This design problem pairs a nanobody with a BON domain-containing protein from the Rhizobium/Agrobacterium group. Every structure and every outcome described here is a model's prediction; none has been measured at the bench. Residues are numbered sequentially along each chain.

Target sequence: MLGFPAFTGHDEPGRQGHSDAATRASVESALHAAADIEAGEITVSISGSYVILEGFVRRRADVERAIEIAEGVVGRGYVRGRLLRR

Starting binder sequence: QVQLQESGGGLVQAGGSLRLSCAASGNIDSIDAMGWYRQAPGKEREFVAAIFDDGFTMYADSVKGRFTISRDNAKNTVYLQMNSLKPEDTAVYYCASDYLDYWGQGTQVTVSS

Here is the predicted structure of the unmutated complex.
Amino acid sequence: MLGFPAFTGHDEPGRQGHSDAATRASVESALHAAADIEAGEITVSISGSYVILEGFVRRRADVERAIEIAEGVVGRGYVRGRLLRR
Amino acid sequence: QVQLQESGGGLVQAGGSLRLSCAASGNIDSIDAMGWYRQAPGKEREFVAAIFDDGFTMYADSVKGRFTISRDNAKNTVYLQMNSLKPEDTAVYYCASDYLDYWGQGTQVTVSS
């Protein structure tokens, strides 16, 4: 099982000229690799320069954790959380 | 510390429309999202629709194209416009906020065939 992709440290903030599919896959991989959250009801999509996390989580703390994981991939401020608890 | 009050429920024939309102008061500057959940007798509570503080909306598949959620920020009120109502939409509708930490009392919607 893979950890976070290694394109952190790129000179430009946020998402770079990577394909949307590659970016989405990297974020999905990071979310599913994290042992401390259940990512099964989270859908990852790209809207402009933002990664969108949409769906449902079980715990309130999972909202913040999912955003933090995704920001580790694409950069701080380039993730939008659309997560609800159920 | 947040109070939610629903209104607008009632009895309507299939194919009809209703508009639900949810007024929020109290410490509302901490609310990221508001939405609607519903529960029919003998069934689990289910998500219906939500609107986030940036205007993004989410809908359950069963209501897409028929229900519209909106917000009036000046009144701290969220609306659910329900069109093309079906008997299976019959339920108590609850307004909820911020990860289900706050709930309204519920408003009954009954759709007759």

The starting binder meets a patch of the target rich in arginine but broken up by nonpolar residues. Target residues Arg60, Arg82, Arg85 and Arg86 supply positive charge, Glu54 supplies a negative one, and Phe56, Val63 and Leu84 offer greasy surface.

Two binder loops do most of the work. In CDR2, Phe52 lies against target Arg82, Leu83 and Leu84, Asp54 forms a salt bridge with Arg82, and Phe56 rests on Glu54 and Arg82. Ala50 and Met58 add contacts around Leu84. In CDR3, Tyr99 spans Arg60, Val63, Leu84 and Arg85, Leu100 touches Arg85, and Asp101 forms salt bridges with Arg60 and Arg85. Framework residue Phe47 covers Phe56 and Leu84. This is the first baseline; each step below is compared with the best design so far.

## Step 1: position 101 in CDR3

The swap is D101R. For binding to the target, it is predicted to be beneficial, and it enters the baseline. Binder Asp101 paired with target Arg60 and Arg85; Arg101 gives up both salt bridges and sits near Arg60, a residue of the same charge. On charge alone this should hurt, so the listed contacts do not explain the gain.

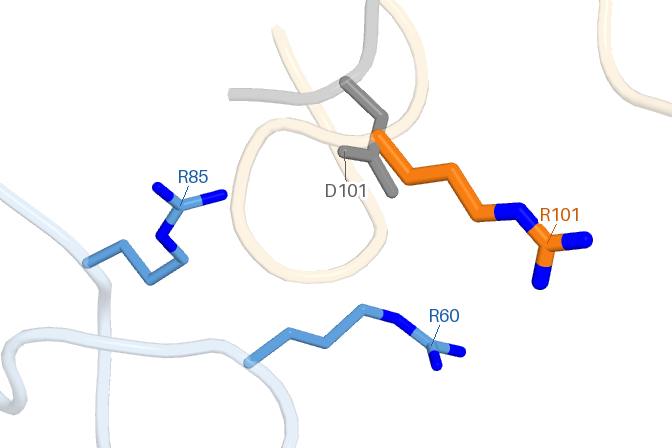
Close-up of D101R, with the old side chain in gray, the new one in orange, and target residues Arg60 and Arg85 in blue. These views use one predicted model apiece and draw its polar contacts as dashes; the text follows the consensus of the predictions, so the two can differ.

## Step 2: positions 52 and 56 in CDR2

Two swaps arrive together, F52W and F56Y. Given this pair, the variant is expected to surpass the baseline in binding the target by a large margin, and both are kept. Trp52 still covers target Arg82 and Leu84, though the contact with Leu83 is no longer seen. Tyr56 keeps Phe56's contacts with Glu54 and Arg82 and adds a hydrogen bond to Glu54. That bond may contribute, since phenylalanine has no polar group to offer, but this step cannot divide the credit between the two swaps.

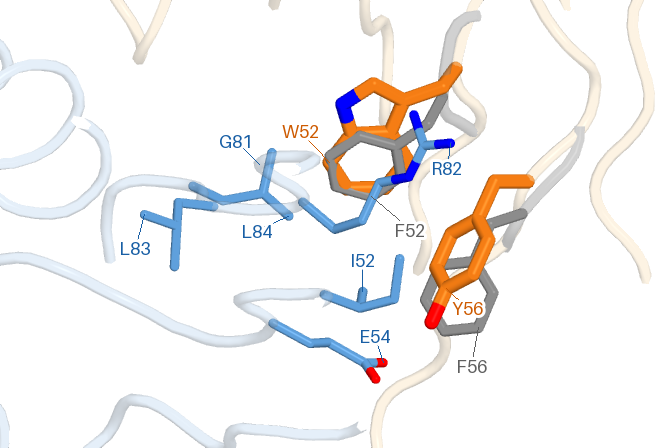
Close-up of F52W and F56Y, with target residues Ile52, Glu54, Gly81, Arg82, Leu83 and Leu84.

## Step 3: position 99 in CDR3

The swap is Y99V. The binder carrying it is predicted to outperform the baseline, and valine is carried forward. In the current baseline, Tyr99 touches target Arg60, Val63 and Arg85, and its backbone hydrogen-bonds to Arg85. Val99 keeps the three side-chain contacts and adds Leu84, while the backbone bond is no longer seen and binder Ala50 loses its contact with Leu84. A plausible reading is that a compact, nonpolar side chain suits the greasy part of this spot, beside Val63 and Leu84.

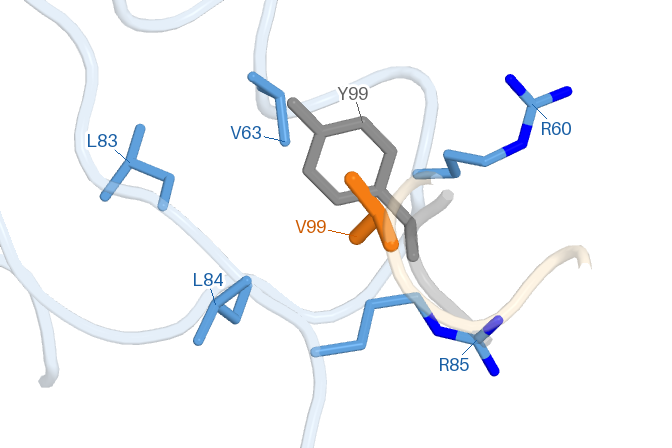
Close-up of Y99V, with target residues Arg60, Val63, Leu83, Leu84 and Arg85.

## Step 4: positions 56 and 101

Two swaps are made at once, Y56I and R101W. Computed for the pair: much weaker binding to the target, so the baseline stands. Before the change, Tyr56 hydrogen-bonds to target Glu54 and rests on Glu54 and Arg82, while Arg101 lies along Arg60 despite the like charge. Neither replacement can be placed reliably by the model. Isoleucine cannot make tyrosine's hydrogen bond, which may be part of the loss, but the two effects are not separated here.

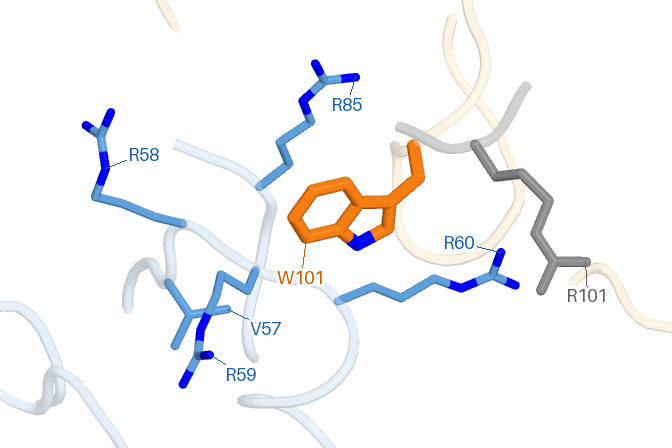
Close-up of R101W, with target residues Val57, Arg58, Arg59, Arg60 and Arg85.

## Step 5: position 98 in CDR3

The swap is D98N. If it is made, binding to the target is likely to be comparable, and the baseline keeps its aspartate. Asp98 forms a salt bridge with target Arg60; Asn98 has only a marginal contact there. Elsewhere, Ala50 regains Leu84, and Arg101 is no longer seen close to Arg60. Asparagine matches aspartate closely in size and stays polar, which may be enough to offset the lost charge.

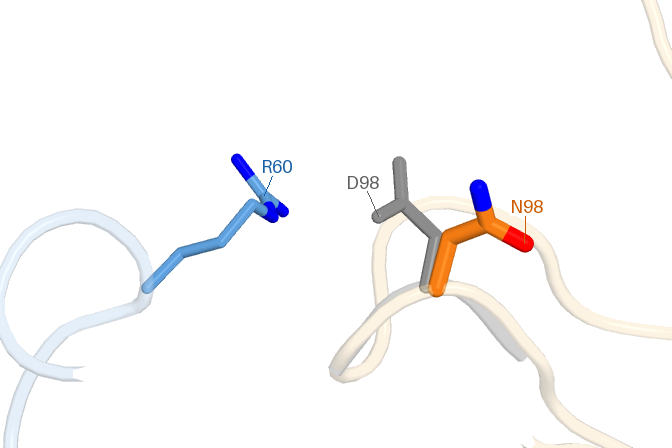
Close-up of D98N, with target residue Arg60.

## Step 6: position 101 again

The swap is R101D, which restores the starting residue in changed surroundings. For binding to the target, it is predicted to be strongly detrimental, and Arg101 stays. Asp101 does form a salt bridge with target Arg60. Yet Tyr37 loses its contact with Arg86, Arg45 loses a hydrogen bond to the backbone of Arg86, and Val99 loses Val63. The new charge pair apparently does not make up for what goes missing around it.

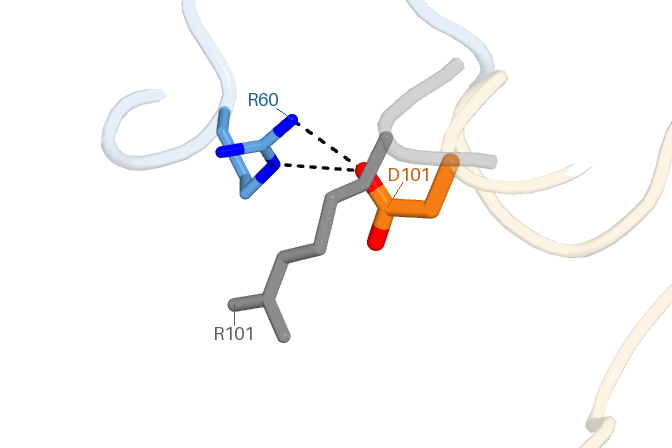
Close-up of R101D, with target residue Arg60.

## Step 7: position 56 alone

The swap is Y56F. Given this change, the variant is expected to fall short of the baseline in binding the target, so tyrosine stays. Phe56 still rests on target Glu54 and Arg82, and Ala50 gains Leu84, but the hydrogen bond to Glu54 is gone. Because the two side chains differ only by a hydroxyl group, that lost bond is the likeliest reason for the decline.

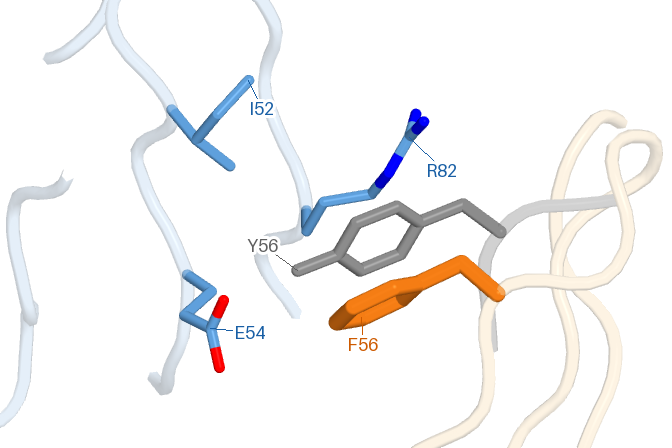
Close-up of Y56F, with target residues Ile52, Glu54 and Arg82.

## Step 8: position 99, an acidic side chain

The swap is V99E. The binder carrying it is predicted to underperform the baseline badly, and Val99 stays. Glu99 gains a salt bridge with target Arg60, keeps Val63 and Arg85, and has a backbone hydrogen bond to Arg85. It loses Leu84, and the framework contacts of Tyr37 and Arg45 with Arg86 also disappear. A charged group is probably a poor match for the nonpolar surface at Val63 and Leu84, even with arginines nearby.

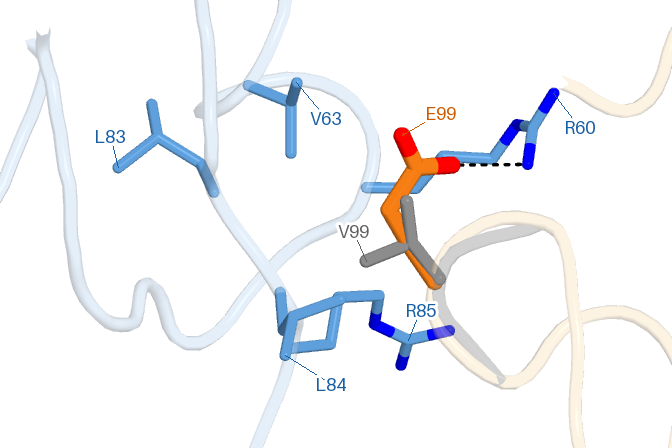
Close-up of V99E, with target residues Arg60, Val63, Leu83, Leu84 and Arg85.

## Step 9: position 52 alone

The swap is W52P. Computed for this change: much weaker binding to the target, and the baseline is unchanged. Trp52 covers target Arg82 and Leu84, whereas Pro52 has no dependable modelled position. Proline is far smaller and not aromatic, so the loss of broad contact surface is a reasonable suspect.

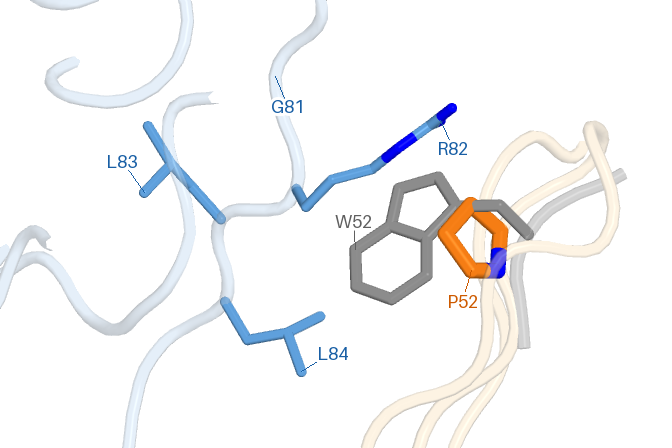
Close-up of W52P, the variant laid onto the earlier design's pose, with target residues Gly81, Arg82, Leu83 and Leu84.

## Step 10: positions 33 and 100

Two swaps are combined, A33P in CDR1 and L100F in CDR3. If both are made, binding to the target is likely to be poorer, and neither is kept. Pro33 has the same marginal contact with target Leu84 as Ala33. Phe100 keeps Leu100's contact with Arg85 and reaches Arg86 as well. Ala50 gains Leu84 and the backbone of Asp98 gains a hydrogen bond to Arg60, but Tyr37 and Arg45 lose their contacts with Arg86. The pair does not show which swap is responsible.

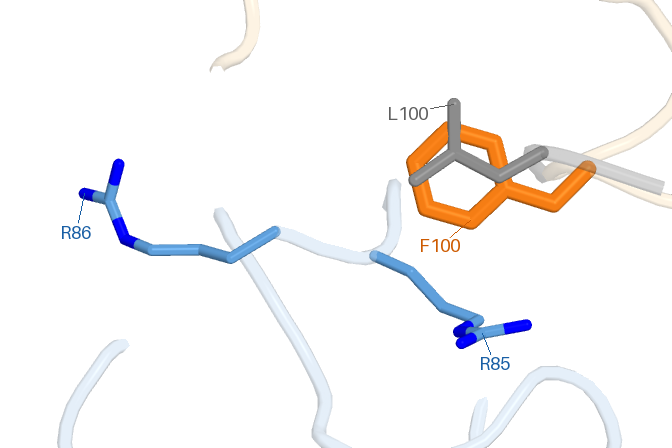
Close-up of L100F, with target residues Arg85 and Arg86.

## Step 11: position 54 in CDR2

The swap is D54G. For binding to the target, it is predicted to be highly detrimental, so aspartate remains. Asp54 forms a salt bridge with target Arg82; Gly54, with no side chain, keeps no lasting contact. Ala50 gains Leu84 while Tyr37 loses Arg86. The missing charge pair is the most direct explanation.

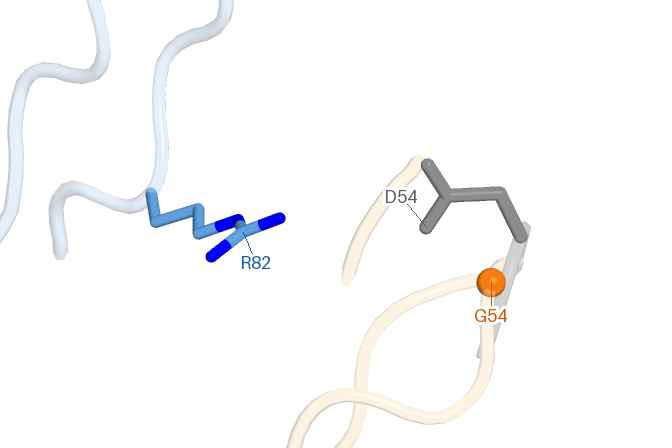
Close-up of D54G, with target residue Arg82.

## Step 12: position 99, a polar side chain

The swap is V99Q. Given this change, the variant is expected to fall far short of the baseline in binding the target, and valine remains. Gln99 still touches target Arg60, Val63 and Arg85, and its side chain hydrogen-bonds to the backbone of Leu83 and Arg85. Its own backbone also bonds to Arg85. Ala50 gains Leu84, but position 99 itself loses Leu84, and Tyr37 loses Arg86. The added hydrogen bonds do not appear to repay placing a polar chain on partly greasy surface.

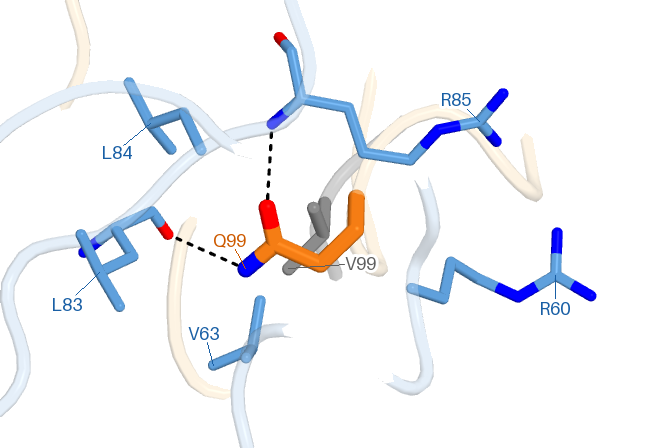
Close-up of V99Q, with target residues Arg60, Val63, Leu83, Leu84 and Arg85.

## Step 13: position 56, a small polar side chain

The swap is Y56N. The binder carrying it is predicted to underperform the baseline by a wide margin, and Tyr56 is retained. Asn56 still meets target Arg82 but loses both the hydrogen bond and the side-chain contact with Glu54; Ala50 gains Leu84. Asparagine is polar but small and not aromatic, so it probably cannot cover what tyrosine covers.

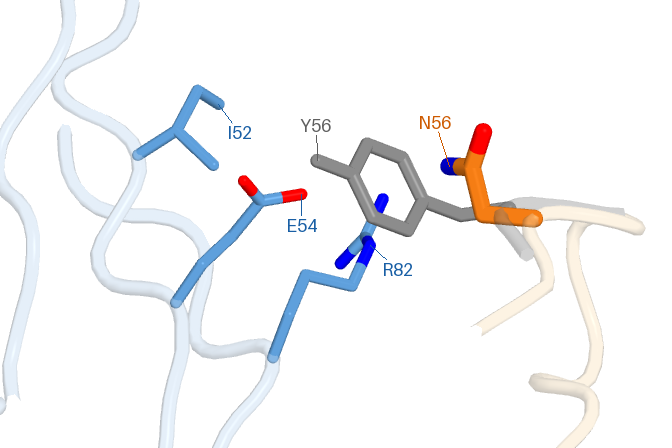
Close-up of Y56N, with target residues Ile52, Glu54 and Arg82.

## Step 14: position 101, an uncharged side chain

The swap is R101M. Computed for this change: much weaker binding to the target, and Arg101 holds its place. Met101 still lies against target Arg60 and removes the like-charge approach, which might have been expected to help. The contacts leave this result unexplained.

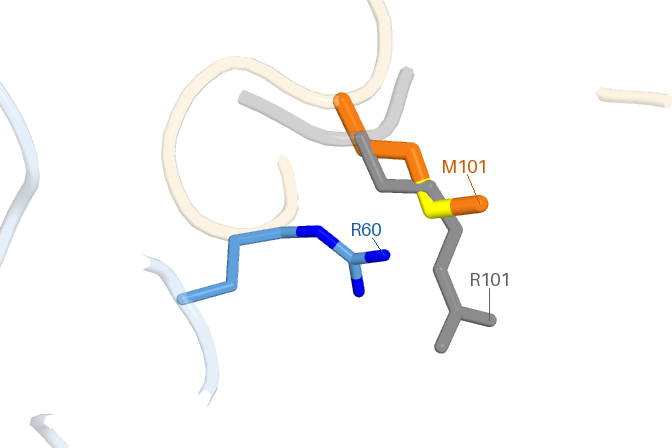
Close-up of R101M, with target residue Arg60.

## Step 15: position 33 alone

The swap is A33M. If it is made, binding to the target is likely to be poorer, and the baseline keeps alanine. Met33 turns a marginal contact with target Leu84 into a fuller one, and Ala50 gains Leu84 too. More contact does not bring better predicted binding here; the larger side chain may carry a cost that the contacts do not show.

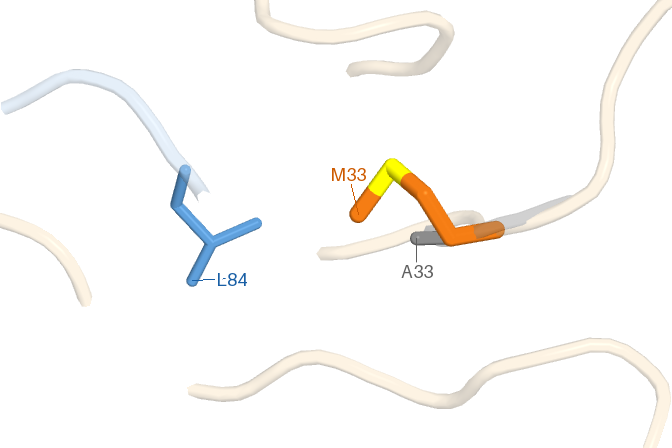
Close-up of A33M, with target residue Leu84.

## Step 16: position 98, a nonpolar side chain

The swap is D98A. For binding to the target, it is predicted to be severely detrimental, and aspartate stays. Ala98 loses the salt bridge with target Arg60 and makes no lasting contact of its own. Tyr37 also loses Arg86, and Val99 loses Val63. Since asparagine was roughly neutral here, a polar side chain of this size may matter more than the full charge.

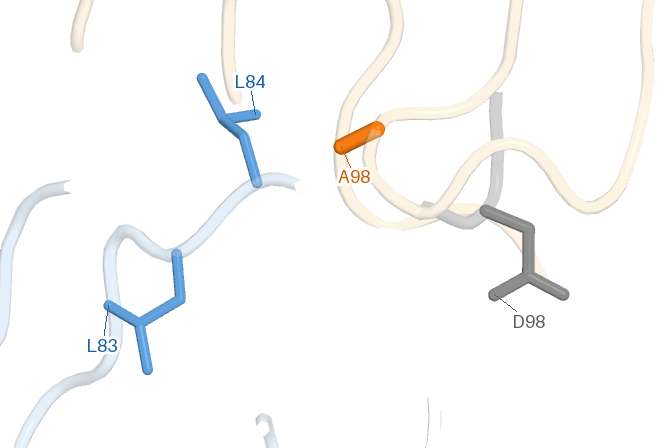
Close-up of D98A, the old binder laid onto the new pose, with target residues Leu83 and Leu84.

## Step 17: positions 56 and 100

Two swaps are paired, Y56I and L100F. Given both, the variant is expected to fall far short of the baseline in binding the target, and neither is adopted. Tyr56's contacts with target Glu54 and Arg82, and Leu100's with Arg85, give way to two side chains the model cannot place with confidence. Isoleucine lacks tyrosine's hydroxyl and aromatic ring, a likely handicap, but the pair leaves the separate effects open.

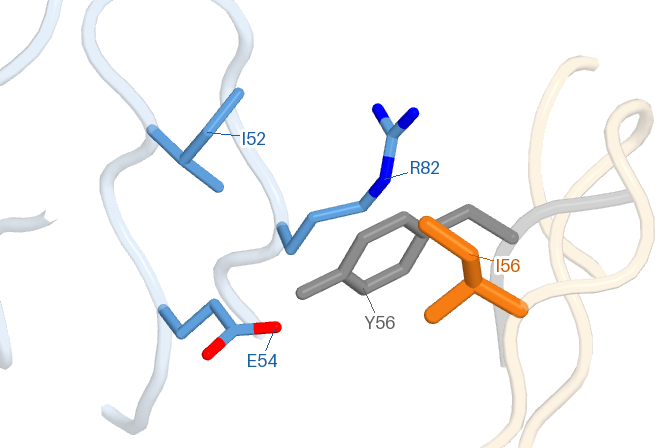
Close-up of Y56I, with target residues Ile52, Glu54 and Arg82.

## The final design

The best design is the one reached at step 3, carrying D101R, F52W, F56Y and Y99V. It is predicted to bind far better than the starting binder, with moderate confidence in its modelled interface.

Final binder sequence: QVQLQESGGGLVQAGGSLRLSCAASGNIDSIDAMGWYRQAPGKEREFVAAIWDDGYTMYADSVKGRFTISRDNAKNTVYLQMNSLKPEDTAVYYCASDVLRYWGQGTQVTVSS

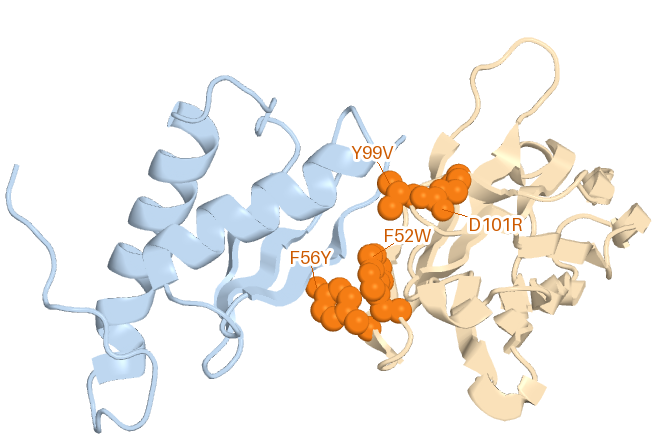
The whole final complex, target in pale blue and binder in pale orange, with the side chains that differ from the start shown as orange spheres.

## What this target wants from a binder

The predictions favor a binder that answers the target's charges at a few points and keeps nonpolar surface between them. In CDR2, position 54 calls for an acidic side chain facing target Arg82; glycine there is costly. Position 56 favors tyrosine, which combines an aromatic ring with a hydrogen bond to Glu54. Phenylalanine keeps the ring but does worse, and asparagine does worse still. Tryptophan at 52 belongs to the best design, but its advantage over phenylalanine was never tested apart from F56Y; proline there is best avoided.

In CDR3, position 99 wants a compact nonpolar side chain such as valine. Tyrosine is less favorable, and glutamate and glutamine are much worse despite their new polar contacts. Position 98 accepts aspartate or asparagine but not alanine. Position 101 favors arginine over aspartate and methionine, for reasons the contacts do not reveal.

Alanine at 33 is preferable to methionine. Phenylalanine at 100 appeared only in pairs that fared worse, so its own effect is unknown. Framework residues Tyr37, Arg45 and Phe47 also touch the target, but were never varied. The broader caution is that a new salt bridge, hydrogen bond or contact is not enough by itself: several swaps gained one and were still predicted to bind less well.